The starting design is a nanobody that sits across several strands, a loop and a helix of its target, a DUF669 domain-containing protein from Listeriaceae. All structures and effects on binding here are computed from a model of the interface, not measured.

Target: MYNVDTTKGLNQRVEAGTYEVFINNMSEEALPSGKEFISVDILIRNDVQQPFQDRQFKERLWMKKDGTGYVLALLGSIKKAFGNEGEFNYPSFAEMREDFLRKPFQVKIDWATTKNEATGKEYTNLNFLEVNPTTLSALNHQFTAKQQPREPLNITDNDLPF

Starting nanobody: QVQLVETGGGLVQPGGSLRLSCTASGYLFSFYAMNWVRQAPGKGLEWLSGIEPFDDDTYYVDSVKGRFTISRDNAKNTLYLQMNSLQPDDTAVYFCARGPYFSEDVEEFSYWGQGTQVTVSS

In silico complex, binder last:
Amino acid sequence: MYNVDTTKGLNQRVEAGTYEVFINNMSEEALPSGKEFISVDILIRNDVQQPFQDRQFKERLWMKKDGTGYVLALLGSIKKAFGNEGEFNYPSFAEMREDFLRKPFQVKIDWATTKNEATGKEYTNLNFLEVNPTTLSALNHQFTAKQQPREPLNITDNDLPF
Amino acid sequence: QVQLVETGGGLVQPGGSLRLSCTASGYLFSFYAMNWVRQAPGKGLEWLSGIEPFDDDTYYVDSVKGRFTISRDNAKNTLYLQMNSLQPDDTAVYFCARGPYFSEDVEEFSYWGQGTQVTVSS
């Protein structure tokens, strides 16, 4: 089988645009330097007619300098896009994660390229322009094996009574 | 495209004041820490001040504490630096900048303005 996909040639990333998406995973991580962040895996749903279905991109939500918490502004906008207003408190990361997983929303993104005028160094980064309510609240995305949330699935039907 | 545009520089006498502005566009300004950096003639980049997103957590290099005040207006996508008691050693090009997270290390900044000149002379 030969698969030629024009979205995968010289362009290794999702292009700028507006996409119907959901969060497929969130995890607490750290750089080798010890700088902590939440990794947010955002997946382009395949039950809406749009380019780049099944592609994902990641966003990092970084710990503040004083160590008092992560910068959660993006999740605040996403929670509002779900139709919720106000302040939400979660007793654990697992509870927060569960409240965000597999709920649809819309994002507008581009790739921002800038240059340090003093050093000449260039940067290209994912850039969120908008976070909006979904146009299709029913999530009928067809999950692949790679897209399944990771759980400790060491329990089988043989391990359970009945 | 992301743009950071500094304004408010100029010529001022010693002891004077200036207010710098940095207008941001093309990204969600309120989500990111913002910084002021300067480069004096013939010198390297010096981080001066930074402000965390959404609250008033501000940080300063010792040489400007008490004289310079960083602030932001998220509704206007604008970062400010109020500079008081200016001295000739404050003569520099002033930049606003940011990276993905708060840092005092200018090498971690991936977004930069073009700078505004501040000249303090009698």
């Amino acid at each position: 089988m030969y698969n030629v996909d024009t979205t995968k040639g010289l362009n290794q990333r999702v292009e700028a645009g507006t996409y119907e998406v959901f969060i497929n995973n969130m995890s607490e991580e750290a750089l080798p330097s010890g700088k902590e962040f939440i990794s947010v895996d955002i997946l382009i749903r395949n039950d809406v007619q749009q380019p780049f279905q099944d592609r994902q991109f990641k966003e990092r939500l970084w710990m503040k300098k004083d160590g008092t918490g992560y910068v959660l502004a993006l999740l605040g906008s996403i929670k509002k896009a779900f139709g919720n207003e106000g302040e939400f408190n979660y007793p654990s990361f697992a509870e927060m994660r569960e409240d965000f997983l597999r709920k649809p929303f819309q994002v507008k993104i581009d790739w921002a390229t800038t240059k340090n005028e003093a050093t000449g160094k260039e940067y290209t980064n994912l850039n969120f322009l908008e976070v909006n309510p979904t146009t299709l609240s029913a999530l009928n995305h067809q999950f692949t094996a790679k897209q399944q949330p990771r759980e400790p699935l060491n329990i089988t039907d043989n391990d359970l009574p009945f | 495209q992301v743009q950071l545009v500094e304004t408010g520089g100029g010529l001022v006498q010693p002891g004077g004041s200036l207010r710098l502005s940095c207008t941001a566009s093309g990204y969600l300004f309120s989500f990111y820490a913002m910084n002021w950096v300067r480069q004096a003639p013939g010198k390297g980049l010096e981080w001066l001040s930074g402000i965390e997103p959404f609250d008033d957590d501000t940080y300063y290099v010792d040489s400007v504490k008490g004289r310079f005040t960083i602030s932001r207006d998220n509704a206007k996508n604008t970062l400010y630096l109020q500079m008081n008691s200016l001295q000739p050693d404050d003569t520099a090009v002033y930049f606003c900048a940011r990276g993905p997270y708060f840092s005092e290390d200018v090498e971690e900044f991936s977004y930069w303005g073009q700078g505004t000149q501040v000249t303090v002379s009698s």

Residues are numbered sequentially along each chain, not by an antibody scheme. In CDR1, L28 rests on target F128 and L129, and F31 on target helix residues A73 and L74. CDR2 faces the loop carrying target K64 and K65, which form salt bridges with binder D55 and, from CDR3, E104. Further along CDR3, S110 and Y111 lie against the target's strands.

The first mutation is S110D. In the parent, meaning the best design so far, this serine packs against target Y123 and makes a backbone hydrogen bond to target T114. The mutant is expected to bind far more weakly. It has no reliable pose, so contacts cannot explain the loss.

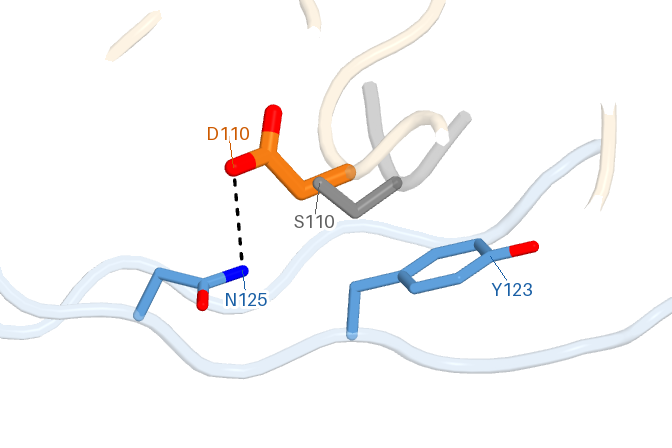
S110D beside target Y123 and N125, with the old side chain gray, the new one orange and target residues blue. Here and below, any dashes link polar atoms that lie close in one sampled model; some don't hold up in repeat predictions, and the text doesn't count them.

F102W enlarges a CDR3 ring that lies against target K65. The model suggests that this hinders recognition. Tryptophan still touches the lysine, so the cause is unclear, though its bulk may fit less comfortably.

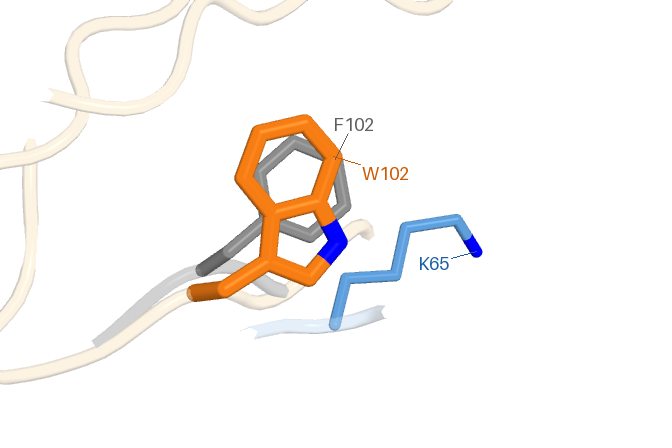
F102W with target K65.

S110L puts a branched hydrocarbon in place of the serine next to target T114 and Y123. Predicted affinity falls steeply. The mutant cannot be placed with confidence, perhaps because the site has little room or needs the hydroxyl.

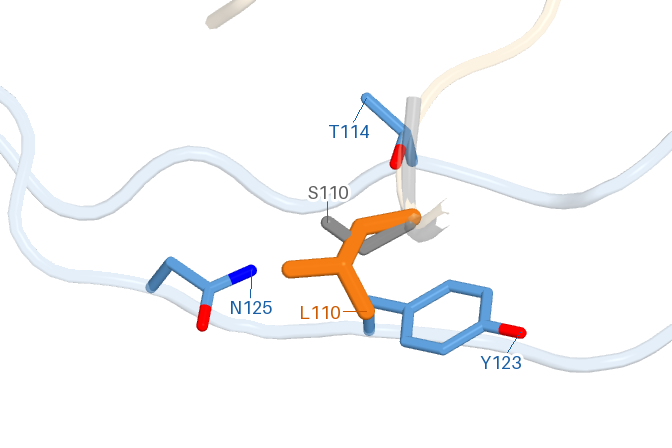
S110L laid onto the parent's pose, near target T114, Y123 and N125.

F102A removes the ring that meets target K65, leaving only a methyl group. It is predicted to be a much worse binder. No dependable pose emerges, and a likely reason is that alanine cannot cover the lysine's long hydrocarbon stem.

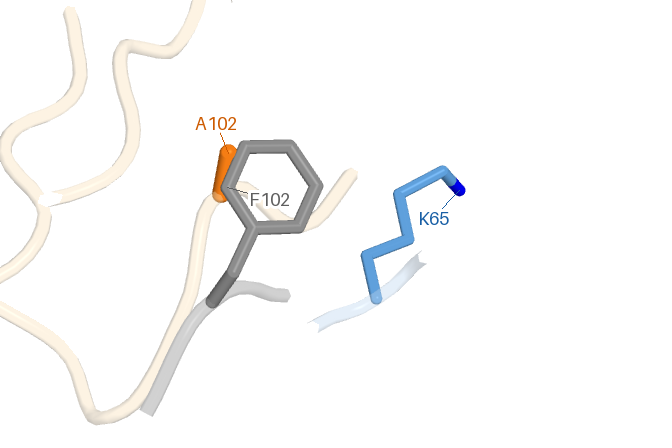
F102A laid onto the parent's pose, beside target K65.

S110A takes just the hydroxyl from the serine by target T114 and Y123. Binding is expected to be far weaker than the parent's, and the pose is again uncertain. Crowding cannot explain a loss with a smaller residue, so the hydroxyl itself may help to shape this stretch of CDR3.

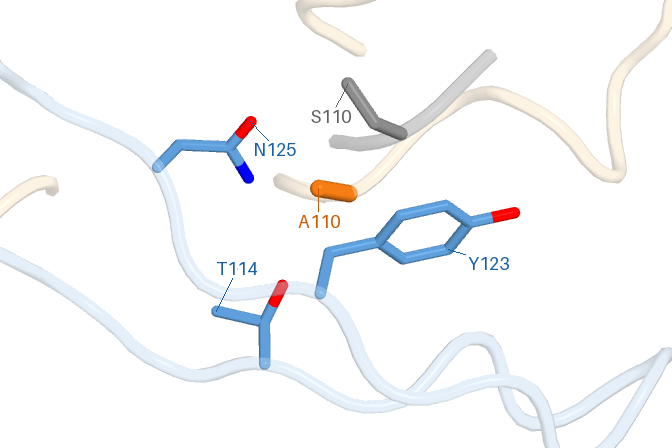
S110A with target T114, Y123 and N125.

Y59Q exchanges a CDR2 ring, which also lies against target K65, for a flexible amide. The model suggests that recognition suffers badly. With no settled pose to inspect, we can only infer that glutamine is a poor substitute for a flat surface beside the lysine.

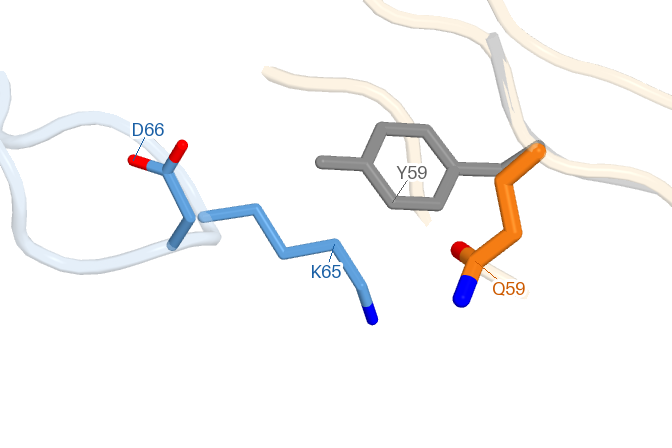
Y59Q laid onto the parent's pose, near target K65 and D66.

F109P alters a CDR3 residue that has no consistent contact with the target. Computed affinity drops sharply, and the complex loses its defined arrangement. Proline removes both the ring and a backbone NH while restricting the chain, any of which could distort the loop.

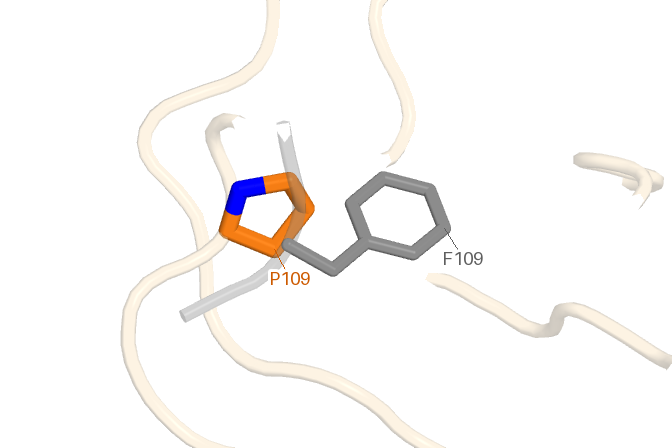
F109P, with no target residue close enough to draw.

F102S tries a small polar side chain in place of the ring on target K65. The prediction is a far worse binder, with no reliable pose. Taken with alanine and tryptophan, this suggests that the position needs a broad nonpolar face of about phenylalanine's size.

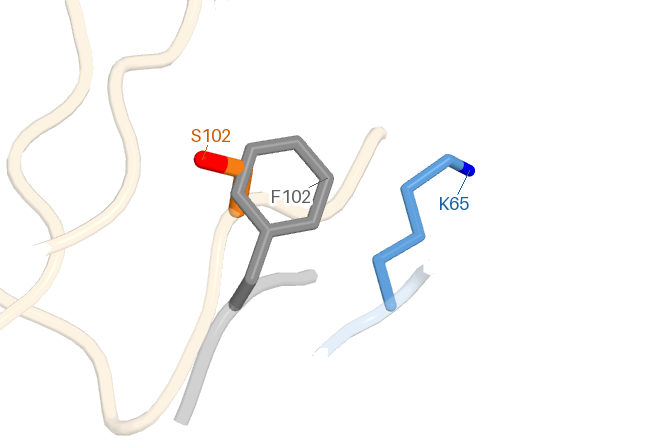
F102S laid onto the parent's pose, beside target K65.

L28I shifts the branch point of the CDR1 side chain resting on target F128 and L129. The mutant is expected to bind more strongly and becomes the parent. Isoleucine keeps both contacts, reaches target E130 and forms a backbone-to-backbone hydrogen bond with target F128. Binder Y27 now touches target N127 as binder G26 loses its bond there, and binder F31 reaches target S77. Residues branched at the beta carbon favor an extended backbone, which may help CDR1 pair with the target strand.

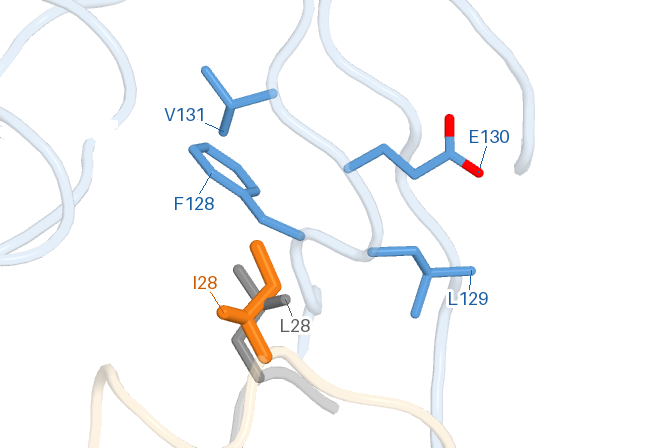
L28I with target F128, L129, E130 and V131.

S110D is now tried on the L28I parent, whose serine only grazes target T114 and N125. The model suggests that it greatly hinders recognition. Aspartate hydrogen-bonds to target N125, packs against target Y123 and makes a backbone bond to target T114, but binder I28 loses its bond to target F128 and its contact with target E130. The local gains may come at the price of shifting the whole nanobody.

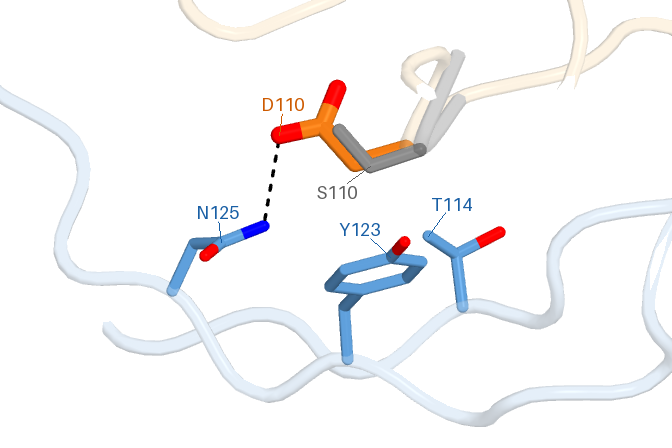
S110D with target T114, Y123 and N125.

P100Q replaces a CDR3 proline that just brushes target W62. Predicted affinity rises, and the mutation joins L28I in the parent. Glutamine packs against target N125, while new hydrogen bonds link binder R98 to target N127 and binder Y111 to the backbone of target A112. Binder F109 gives up a backbone bond to target N116. Releasing the proline's constraint may let the loop settle better against the strands.

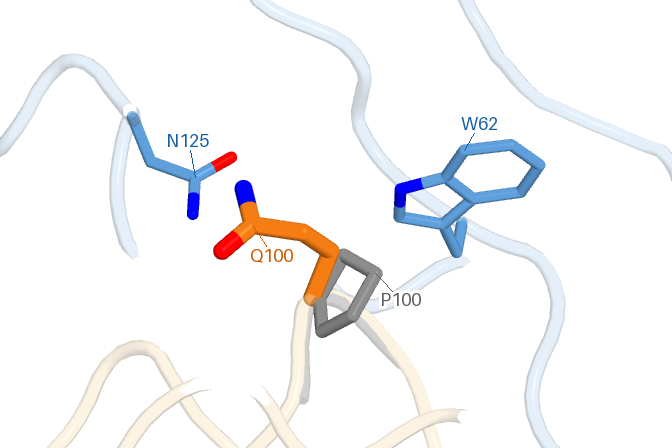
P100Q with target W62 and N125.

S110D is next made in this double mutant, where the serine again has its backbone bond to target T114 and leans on target Y123. It is predicted to be a far worse binder. Aspartate keeps the packing and bonds to target N125, but loses the T114 bond. Despite gains at binder G26 and E107, binder Q1, V2 and Y27 lose contacts with target D110, A112 and N127, respectively. Across three parents, the likely lesson is that a carboxylate cannot stand in for this small, neutral hydroxyl.

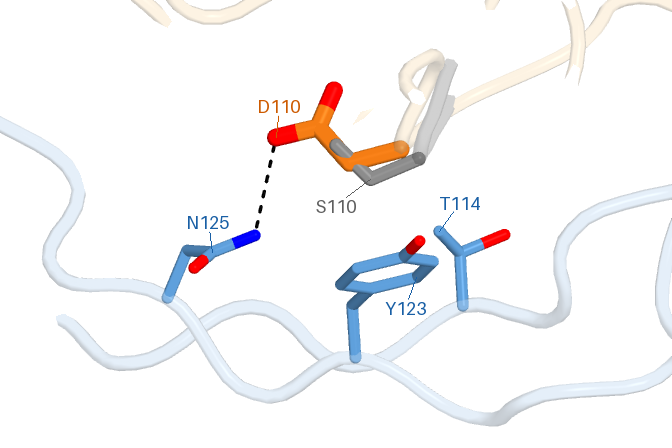
S110D beside target T114, Y123 and N125.

F109N puts a small amide where the parent's phenylalanine lightly touches target N116 and Y123. Much weaker binding is expected, and no trustworthy pose is found. Since asparagine lacks proline's backbone restriction, the loss of hydrophobic bulk supporting CDR3 may underlie both results.

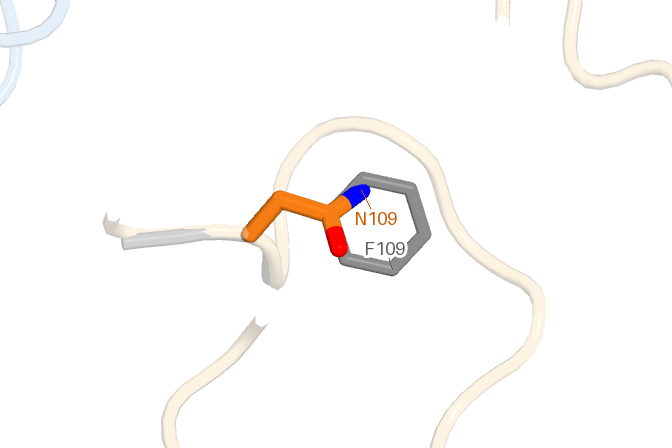
F109N laid onto the parent's pose, with no target residue close enough to draw.

F31R brings a positive charge to the CDR1 position covering target A73, L74 and S77. The model suggests a severe loss of recognition and offers no firm pose. This largely nonpolar patch of helix probably cannot repay the cost of stripping water from arginine.

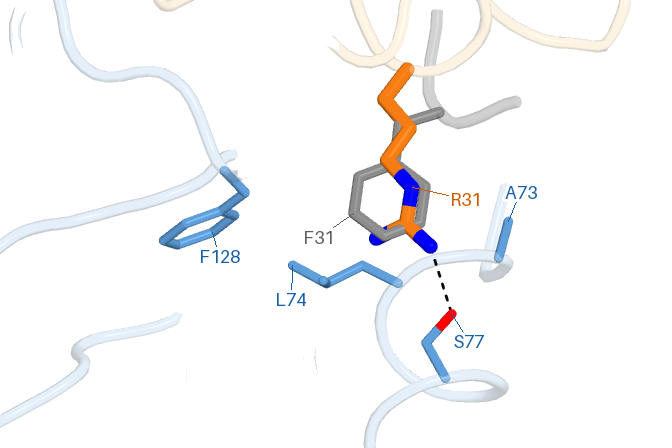
F31R with target A73, L74, S77 and F128.

Q100Y swaps the glutamine lying against target N125 for an aromatic ring. Computed affinity falls, so glutamine stays. Tyrosine keeps that contact, and binder Y32 gains a hydrogen bond to target E59. However, binder E107 loses its backbone bond to target Y123, and binder Y111 its bonds to target A112 and N125. The larger ring may push the rest of CDR3 out of place.

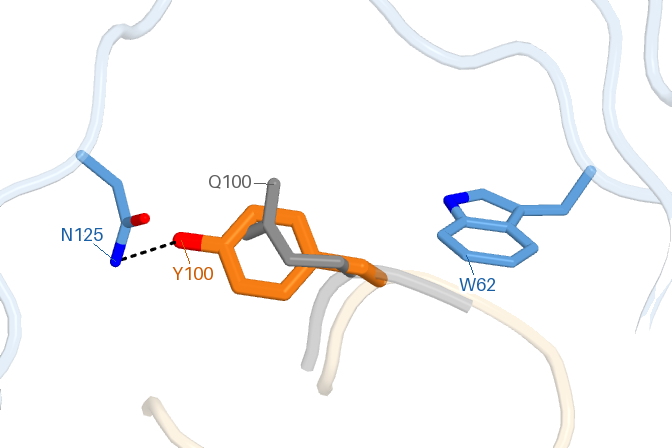
Q100Y with target W62 and N125.

F54E puts an acid in place of a CDR2 ring that touched target A73 at the start but has no stable contact in the current parent. It is predicted to be a better binder and is carried forward. Glutamate packs against target V71 and hydrogen-bonds to the backbone of target L72 and A73. Elsewhere, binder E107 gains contact with target T119, and binder V2 leaves target A112. Backbone NH groups at the start of a helix often lack partners, which probably explains why a carboxylate suits this spot.

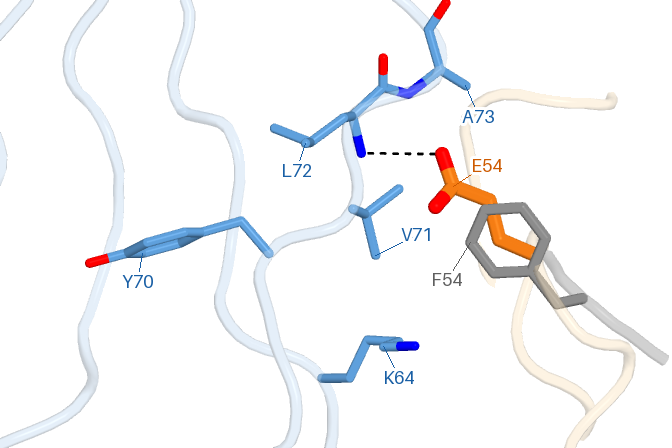
F54E with target K64, Y70, V71, L72 and A73.

V106L lengthens a CDR3 residue that holds target N116 through a backbone hydrogen bond. Binding is expected to be on par with the parent's, so valine is kept. Leucine retains the bond and reaches target A118, and binder V2 and W112 gain contacts too. These gains may be offset as binder Q100 leaves target N125 and binder S110 loses its bond to target T114.

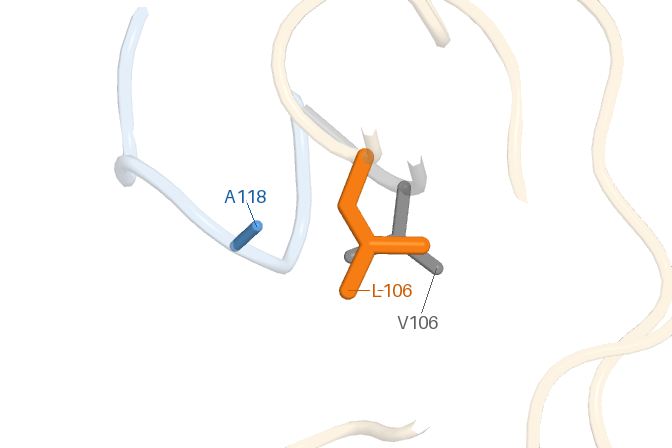
V106L with target A118.

F109L substitutes an aliphatic side chain at a position whose backbone, in this parent, bonds to target N116. The model suggests little effect on recognition, and the parent is unchanged. Leucine makes no lasting target contact, and binder E54 loses its bond to target A73. That leucine is tolerated, unlike proline or asparagine in earlier parents, fits a hydrophobic role within the nanobody itself.

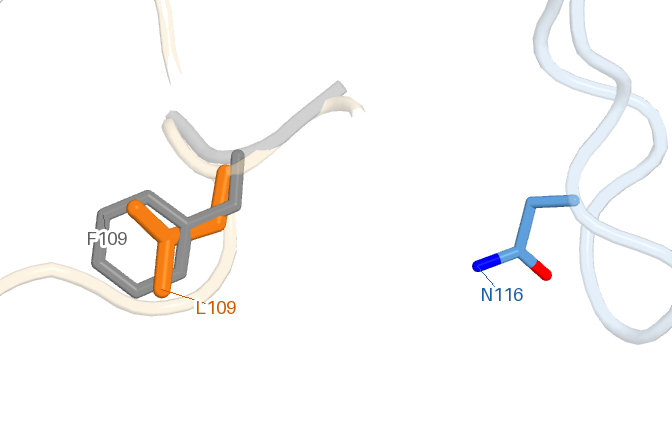
F109L with target N116.

The best design overall carries L28I, P100Q and F54E. Its interface is modelled with confidence, and it is predicted to bind far better than the starting nanobody.

Final nanobody: QVQLVETGGGLVQPGGSLRLSCTASGYIFSFYAMNWVRQAPGKGLEWLSGIEPEDDDTYYVDSVKGRFTISRDNAKNTLYLQMNSLQPDDTAVYFCARGQYFSEDVEEFSYWGQGTQVTVSS

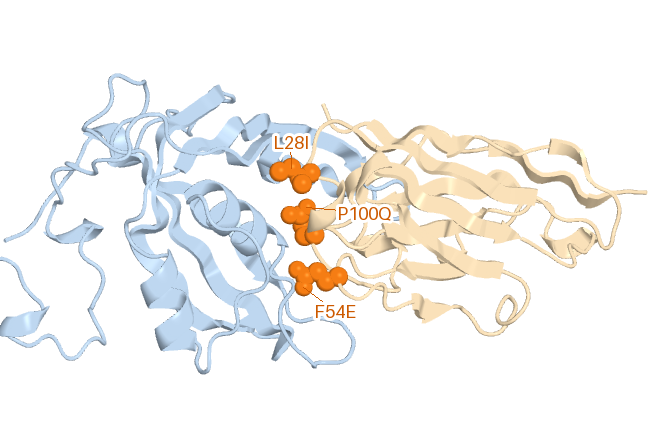
The whole final complex, with the target pale blue, the binder pale orange and the side chains that differ from the start as orange spheres.

Against this target, the predictions favor a hydrophobic CDR1, with beta-branched isoleucine at binder position 28 along target F128 to E130 and phenylalanine at 31 on the helix. In CDR2, they favor glutamate at 54 to accept hydrogen bonds from the target backbone where that helix begins. Target K65 is best met by the rings of binder Y59 and F102, alongside the salt bridge from binder E104, which no mutant tests. Elsewhere in CDR3, the preferences are glutamine at 100 against target N125, a sizeable hydrophobic residue such as phenylalanine or leucine at 109, and serine at 110 beside target T114 and Y123. Binder position 106 accepts valine or leucine.

The predictions argue against arginine at binder position 31, glutamine at 59, tyrosine at 100, shrinking or enlarging the ring at 102, and proline or asparagine at 109. They also disfavor alanine, leucine and aspartate at 110, even where aspartate adds a hydrogen bond of its own.